A helical minibinder against a Bacillota HNH endonuclease domain protein

The target was an HNH endonuclease domain protein from Bacillota. Its site was largely helical, with aromatic and aliphatic side chains bordered by charged ones.

Target sequence: MKGLPWGLYYNEHKDRQDLDPGKLEKEIQRLMGDEDVSKKSGIYEYLLTGKEKLLNIRSFDRRDKLAAYERQGHKCAGCGKEFDFDELQGDHIVPWSKGGKTIAENCQMLCGDCNIKKSNH

Starting binder, 81 residues in three helices: SLEGEELKRSLKAFDKIMALYQAVKRLIKRNEVPFTPELLRRIARRILKEFEKSFPPEDREEIKRVIQKMAEDLIEILEAQ

Structure prediction before any mutation:
Amino acid sequence: MKGLPWGLYYNEHKDRQDLDPGKLEKEIQRLMGDEDVSKKSGIYEYLLTGKEKLLNIRSFDRRDKLAAYERQGHKCAGCGKEFDFDELQGDHIVPWSKGGKTIAENCQMLCGDCNIKKSNH
Amino acid sequence: SLEGEELKRSLKAFDKIMALYQAVKRLIKRNEVPFTPELLRRIARRILKEFEKSFPPEDREEIKRVIQKMAEDLIEILEAQ
């Protein structure tokens, strides 16, 4: 079965503004200004797919991770068990997708199991 | 029906691609976001790869040409700035 004449639809609609591009414009501009989005070229596919990996969101540096580790008493923030620093991973307390920034105050240290459990990382 | 759901999926995908096209075009005209021809072509290739299976196999050559045309139309607008 043949599909639609997509070339005709593009040509007839390319100068129309009855789609809602204003939301996409605002999101593109917001992401271009977001200091934690390190791969700006990924914004366009991200906005259509939701694949956060495309943005290569900035990771916590060692300083921030060590500060969180000390603040947590050398324990995983998720399960409370004691770990060596190298056994824990830096994680956003508030996910970037929910407005969380890559700043020291938003860093927690999680073991592998707790990190996996927090599925929206 | 299966044919009805396949058409609905294709239209939804095309509407998303058109919305992105319109947003990028406006940003180029306002010179608010830095674009290059190379970036616009890369976006088109990535979008084609992500969405080509949202279209029936018989439509995919035409969709490729349309998405490529979108990128080249945007490049023309960019270079006229």
């Amino acid at each position: 079965m043949k599909g639609l004449p997509w070339g005709l639809y593009y040509n007839e609609h390319k100068d129309r503004q009855d789609l809602d591009p204003g939301k996409l414009e605002k999101e593109i501009q917001r992401l271009m200004g977001d200091e934690d989005v390190s791969k700006k070229s990924g914004i366009y596919e991200y906005l259509l797919t939701g694949k956060e990996k495309l943005l290569n969101i900035r990771s916590f540096d060692r300083r921030d991770k060590l500060a969180a580790y000390e603040r947590q008493g050398h324990k995983c923030a998720g399960c409370g068990k004691e770990f060596d620093f190298d056994e824990l991973q830096g994680d956003h307390i508030v996910p970037w997708s929910k407005g969380g920034k890559t700043i020291a105050e938003n860093c927690q240290m999680l073991c592998g199991d707790c990190n996996i459990k927090k599925s929206n990382h | 029906s299966l044919e009805g759901e396949e058409l609905k999926r294709s239209l939804k995908a095309f509407d998303k691609i058109m919305a992105l096209y319109q947003a990028v075009k406006r940003l180029i005209k306002r010179n608010e976001v830095p674009f290059t021809p190379e970036l616009l072509r890369r976006i088109a290739r990535r979008i084609l790869k992500e969405f080509e299976k949202s279209f029936p196999p018989e439509d995919r050559e035409e969709i490729k040409r349309v998405i490529q045309k979108m990128a080249e139309d945007l490049i023309e607008i960019l270079e006229a700035q």

All structures and binding outcomes here were computed, and none was measured at the bench. Each trial altered the working design, meaning the best binder up to that point.

The first trial put lysine in place of Arg46, in the binder's second helix, and the variant was predicted to fall behind the working design. Arginine had packed against target Glu45 and formed a salt bridge with it. Lysine did neither, yet stayed near the like-charged target Lys39, which probably explained the loss.

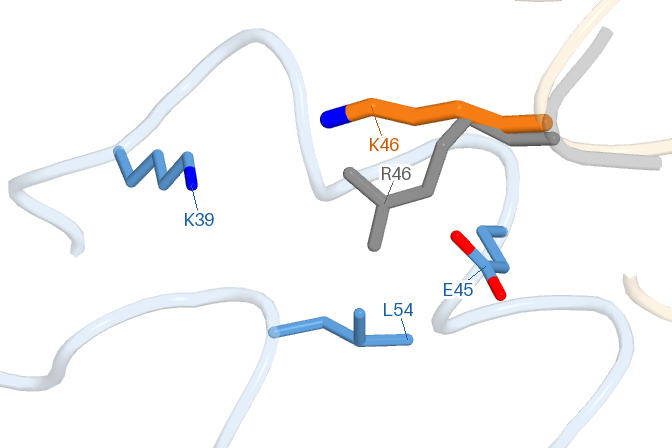
Lysine (orange) in place of Arg46 (gray), with target Lys39, Glu45 and Leu54 (blue). In every panel, a dashed line is a polar contact in that particular model; the discussion ignores those that don't recur across predictions.

With valine in place of Ile43, in the same helix, the binder showed a predicted gain in affinity. Both side chains packed against target Tyr44, and a few contacts elsewhere lapsed, so the contacts offered no clear reason. Val43 entered the working design.

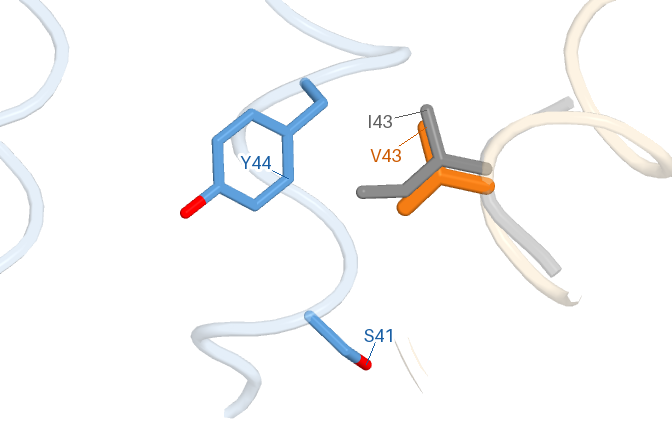
Valine in place of Ile43, with target Ser41 and Tyr44.

After serine replaced Ala19, tryptophan replaced Glu50 and valine replaced Glu62, computed affinity dropped sharply. Ser19, like alanine, only grazed the target. Trp50 hydrogen-bonded to target Glu45 but gave up a salt bridge to target Lys51, and Val62 lost hydrogen bonds to the backbone of target Trp6 and Gly7. No single change could be blamed.

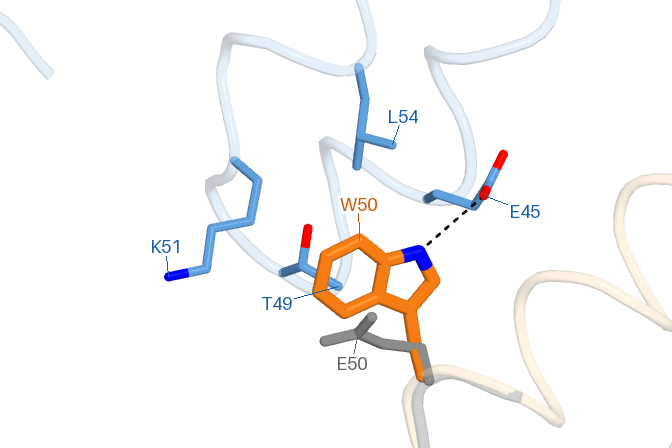
Tryptophan in place of Glu50, with target Glu45, Thr49, Lys51 and Leu54.

Methionine in place of Leu27, in the first helix, was predicted to lower affinity greatly. It met the same target residues, Glu25, Ile28 and Gln29, while binder Pro34 lost contact with target Met32. The size of the loss was unexplained, though a flexible, unbranched chain may have fitted less well.

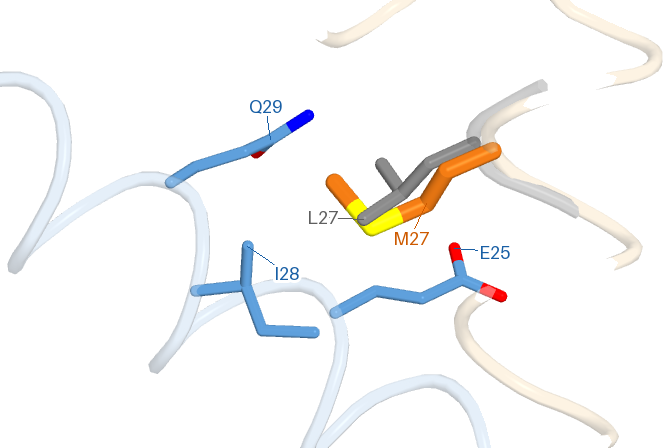
Methionine in place of Leu27, with target Glu25, Ile28 and Gln29.

Carrying asparagine in place of Leu11, also in the first helix, the binder formed a stronger modelled interaction. Leucine had rested on target Trp6, whereas asparagine scarcely reached it, so the contacts did not account for the gain. Asn11 was kept.

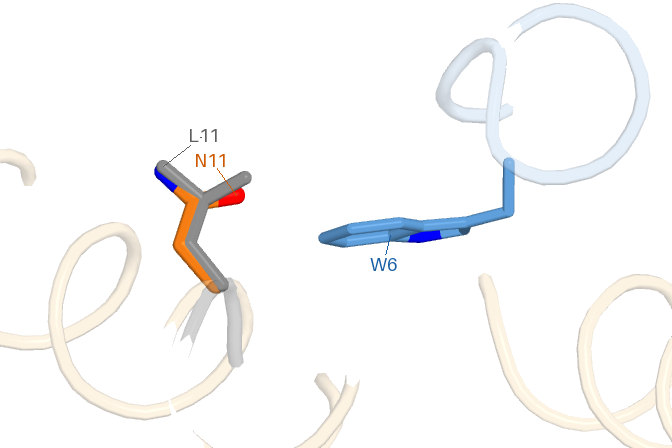
Asparagine in place of Leu11, with target Trp6.

A variant with asparagine in place of Arg26, tyrosine in place of Arg42 and lysine in place of Arg46 was expected to come out ahead. Asn26 traded a salt bridge with target Glu25 for hydrogen bonds to Glu25 and Gln17. Tyr42 packed on target Ser41, which arginine had only brushed. Lys46 this time preserved the salt bridge to target Glu45, suggesting that its behavior depended on its surroundings. All three were carried forward and shared the credit.

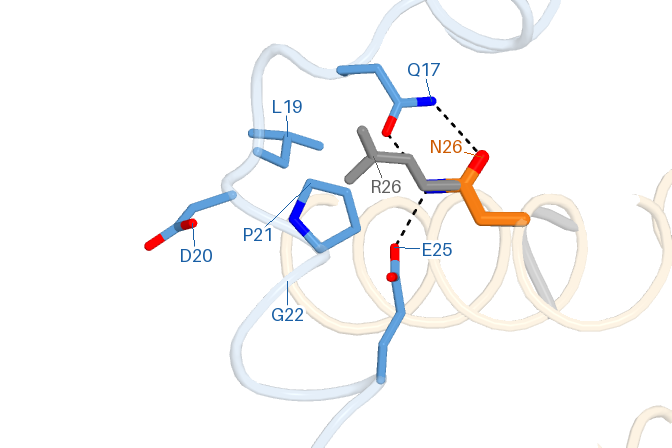
Asparagine in place of Arg26, with target residues including Gln17, Pro21 and Glu25.

Compared with this new working design, glutamine in place of Ala23 brought a large predicted loss of affinity. The alanine, on the first helix, had nestled against target Pro21, Leu24 and Glu25. The variant could not be placed reliably on the target, plausibly because the longer side chain had no room.

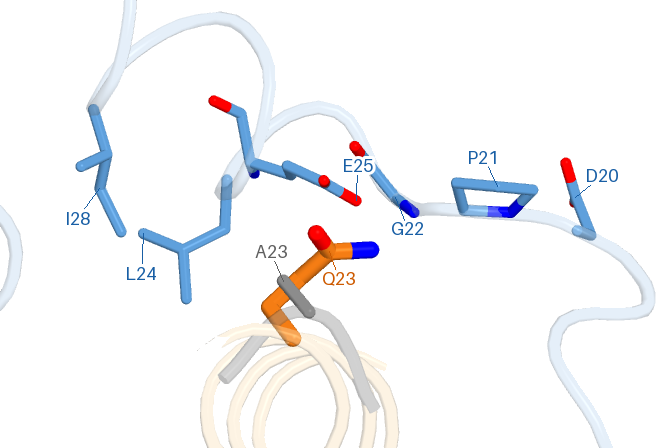
Glutamine in place of Ala23, with target residues including Pro21, Leu24 and Glu25.

After glutamate replaced Ala19, alanine replaced Phe51 and lysine replaced Glu62, predicted affinity declined. Glu19 gained packing on target Leu24, but Ala51 could not reach target Leu48 and Thr49 as the phenyl ring had, and Lys62 lost the backbone hydrogen bonds. The missing hydrophobic contact was a plausible cause, though it was not tested alone.

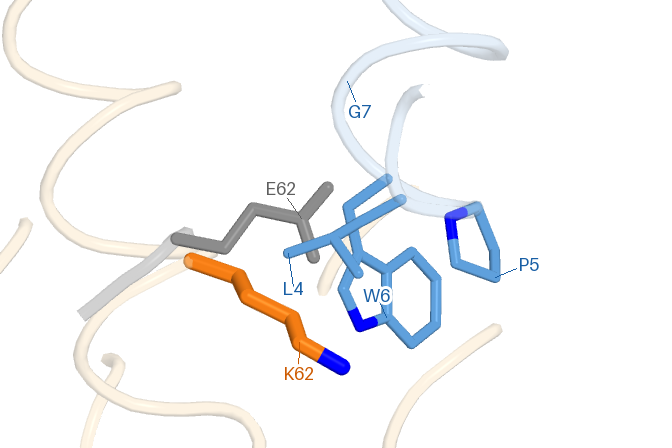
Lysine in place of Glu62, with target Leu4, Pro5, Trp6 and Gly7.

Serine in place of Glu62, in the third helix, was predicted to preserve affinity. Glutamate had packed on target Leu4 and Trp6 and bonded to the backbone of Trp6 and Gly7; serine merely skimmed them. Those interactions apparently added little, and the working design stood.

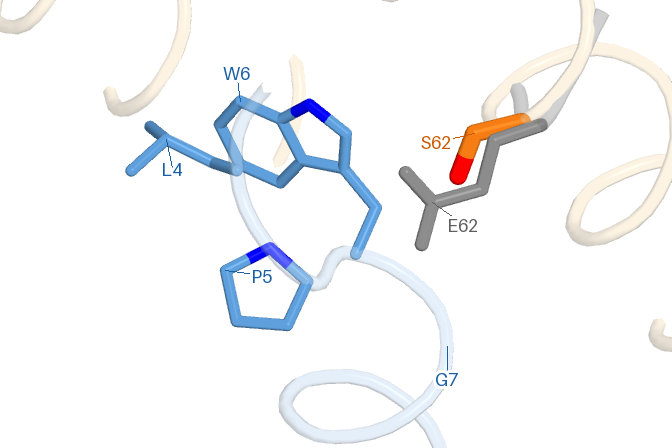
Serine in place of Glu62, with target Leu4, Pro5, Trp6 and Gly7.

Carrying threonine in place of Val43, the binder formed a weaker computed interaction. Packing on target Tyr44 persisted, but binder Asn26 lost its hydrogen bond to target Gln17. Threonine resembles valine with a hydroxyl for one methyl, so polarity was probably unwelcome against the ring.

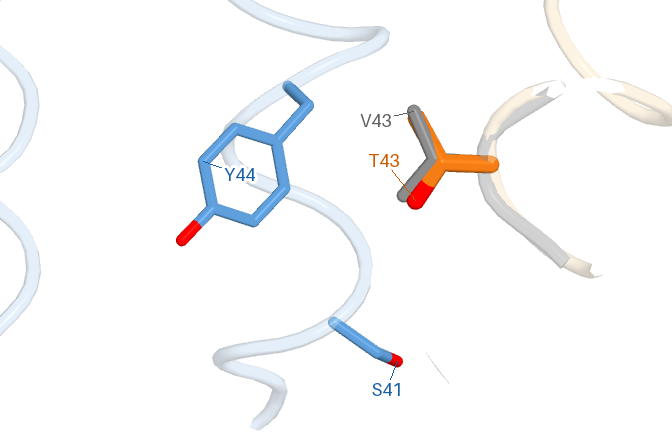
Threonine in place of Val43, with target Ser41 and Tyr44.

Isoleucine in place of Val43 was expected to come out level with the working design. It too packed on target Tyr44, and binder Lys16 gained contact with target Leu48. Valine stayed, although its earlier advantage had not recurred in this background.

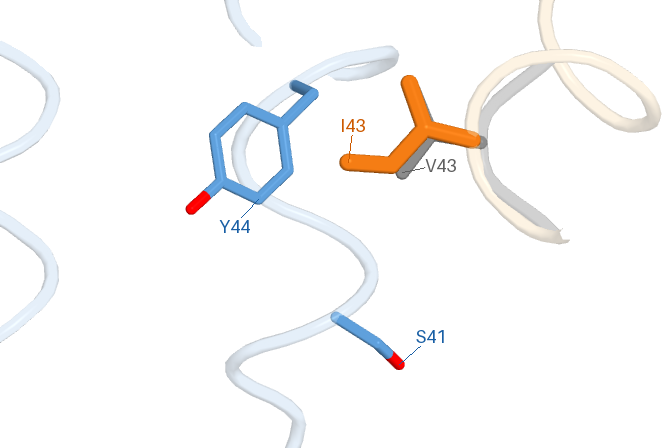
Isoleucine in place of Val43, with target Ser41 and Tyr44.

With isoleucine in place of Asn26, tryptophan in place of Arg30 and glycine in place of Asp73, the binder showed a steep predicted loss of affinity. No dependable bound arrangement emerged. The changes removed both polar partners of target Glu25 and a hydrogen bond to target Tyr10, and glycine may also have loosened the third helix.

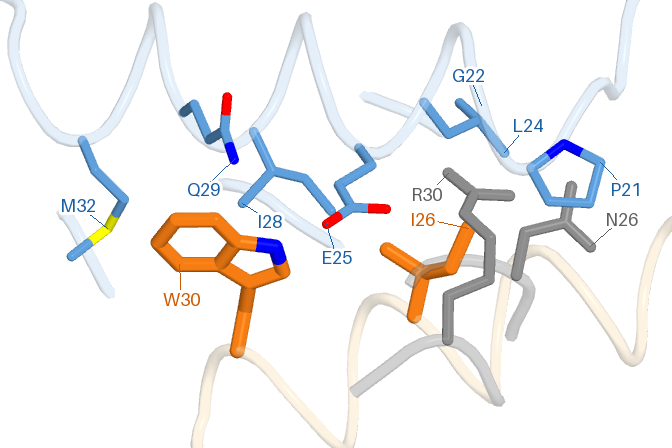
Isoleucine in place of Asn26 and tryptophan in place of Arg30, with target residues including Glu25, Ile28 and Gln29.

After valine replaced Leu27, modelled affinity fell. The shorter side chain still touched target Glu25 but no longer Ile28 or Gln29, and binder Val33 also lost contact with Ile28. Taken with the methionine result, this suggested that the spot needed both the reach and the shape of leucine.

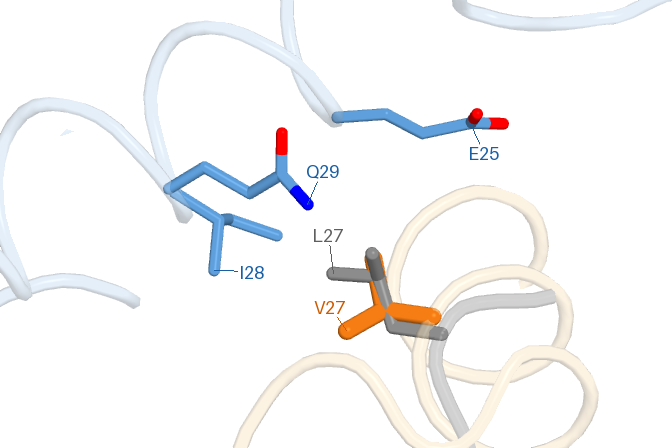
Valine in place of Leu27, with target Glu25, Ile28 and Gln29.

Asparagine in place of Asp73, in the third helix, was predicted to leave affinity about the same. The hydrogen bond to target Tyr10 gave way to a faint contact, so neither that bond nor the charge seemed essential. The change was not adopted.

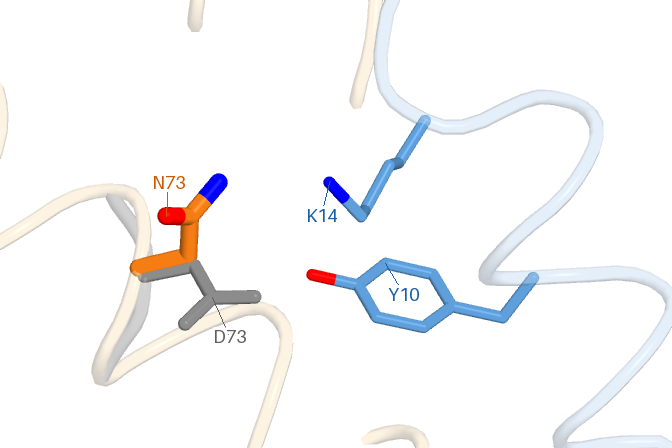
Asparagine in place of Asp73, with target Tyr10 and Lys14.

Carrying alanine in place of Glu62, the binder roughly matched the working design in computed strength. Alanine lost the backbone hydrogen bonds and hardly met target Trp6. As with serine, a small side chain sufficed, perhaps because bonds near solvent gain little over bonds to water.

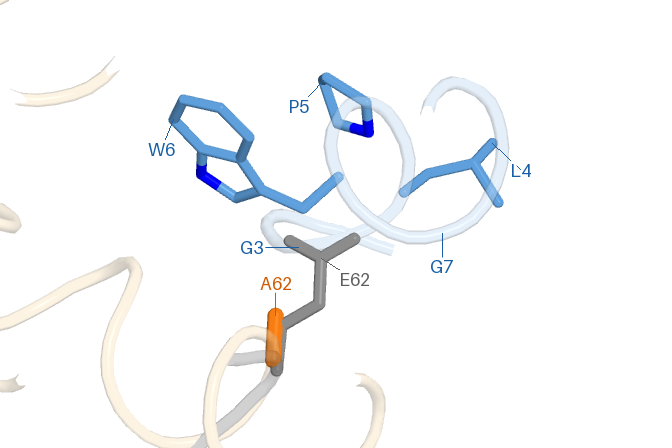
Alanine in place of Glu62, with target residues including Leu4, Trp6 and Gly7.

A variant with leucine in place of Asn11, arginine in place of Met18 and glutamate in place of Pro34 was expected to come out level. Leu11 packed on target Tyr9. Arg18 gave up methionine's packing on target Tyr10 for a hydrogen bond to Tyr9 and a salt bridge to Asp18, while Glu34 lost the contact with target Met32. Gains and losses may have cancelled, and none of the changes was kept.

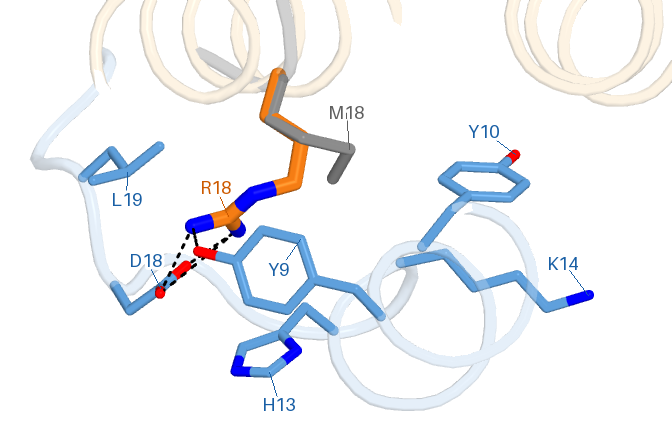
Arginine in place of Met18, with target residues including Tyr9, Tyr10, His13 and Asp18.

With tyrosine in place of Leu27, leucine in place of Lys46 and threonine in place of Glu62, predicted affinity was far below that of the working design. The binding geometry was too uncertain to read contacts from. Leu46 could not pair with target Glu45, and the bulky Tyr27 occupied an already sensitive position, but their effects could not be separated.

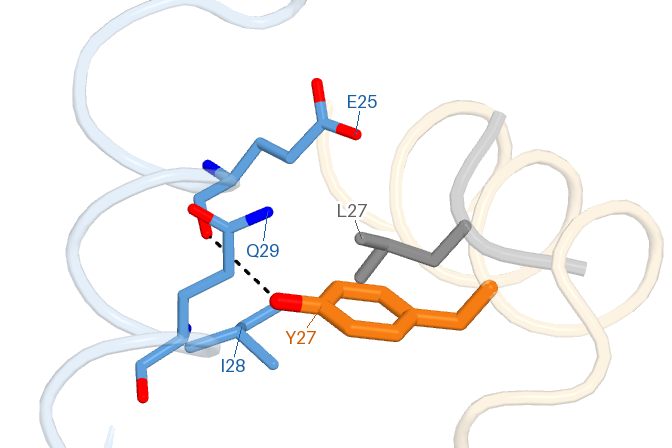
Tyrosine in place of Leu27, with target Glu25, Ile28 and Gln29.

Serine in place of Val33, in the loop after the first helix, was predicted to lower affinity. Valine had packed on target Ile28 and Met32, which serine barely reached, and the hydrogen bonds from binder Gln22 to target Arg16 and binder Asn26 to target Gln17 lapsed. A small polar group probably covered this hydrophobic patch poorly.

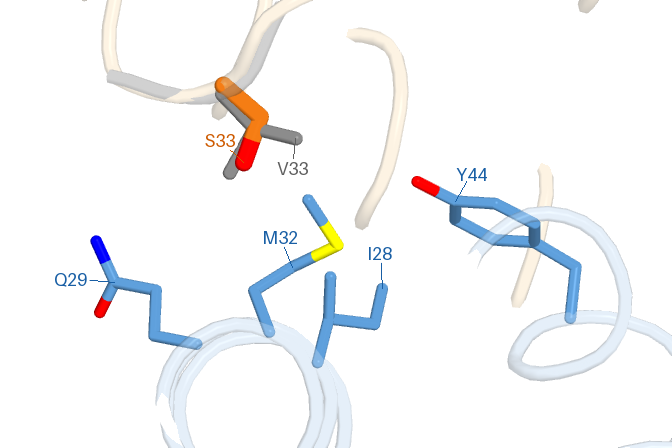
Serine in place of Val33, with target Ile28, Gln29, Met32 and Tyr44.

The best design overall carried Asn11, Asn26, Tyr42, Val43 and Lys46. It was predicted to bind far better than the starting binder, with a confidently modelled interface.

Final sequence: SLEGEELKRSNKAFDKIMALYQAVKNLIKRNEVPFTPELLRYVARKILKEFEKSFPPEDREEIKRVIQKMAEDLIEILEAQ

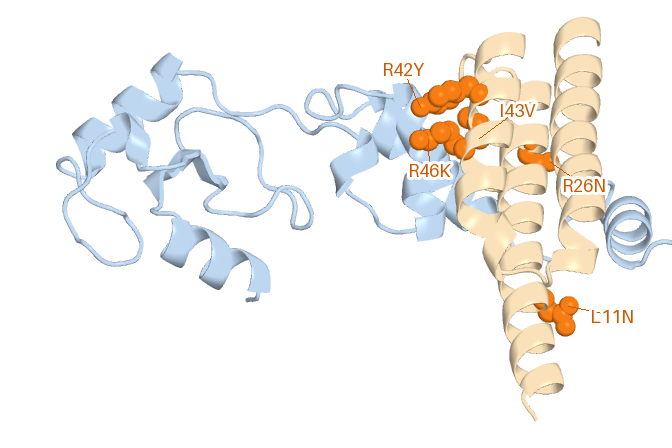
The final complex, with the target pale blue, the binder pale orange and the side chains that differ from the start as orange spheres.

The predictions favored closely fitted nonpolar side chains along the target helix running from Pro21 to Met32: a small alanine at binder position 23, leucine at 27 and valine at 33. Against target Tyr44, they favored valine or isoleucine at 43. Binder Phe14, Tyr21, Val66 and Met70 packed around target Trp6 and Tyr10, and Phe51 covered target Leu48, though none was varied alone.

At the charged margins, the predictions favored polar partners for target Glu25, supplied by binder Asn26 and Arg30, and a basic residue at 46 able to reach target Glu45, although the evidence came largely from combined changes. Binder positions 62 and 73 tolerated losing their charge and hydrogen bonds. The predictions argued against added bulk at 23, departures from leucine at 27, and small polar side chains at 33 and 43.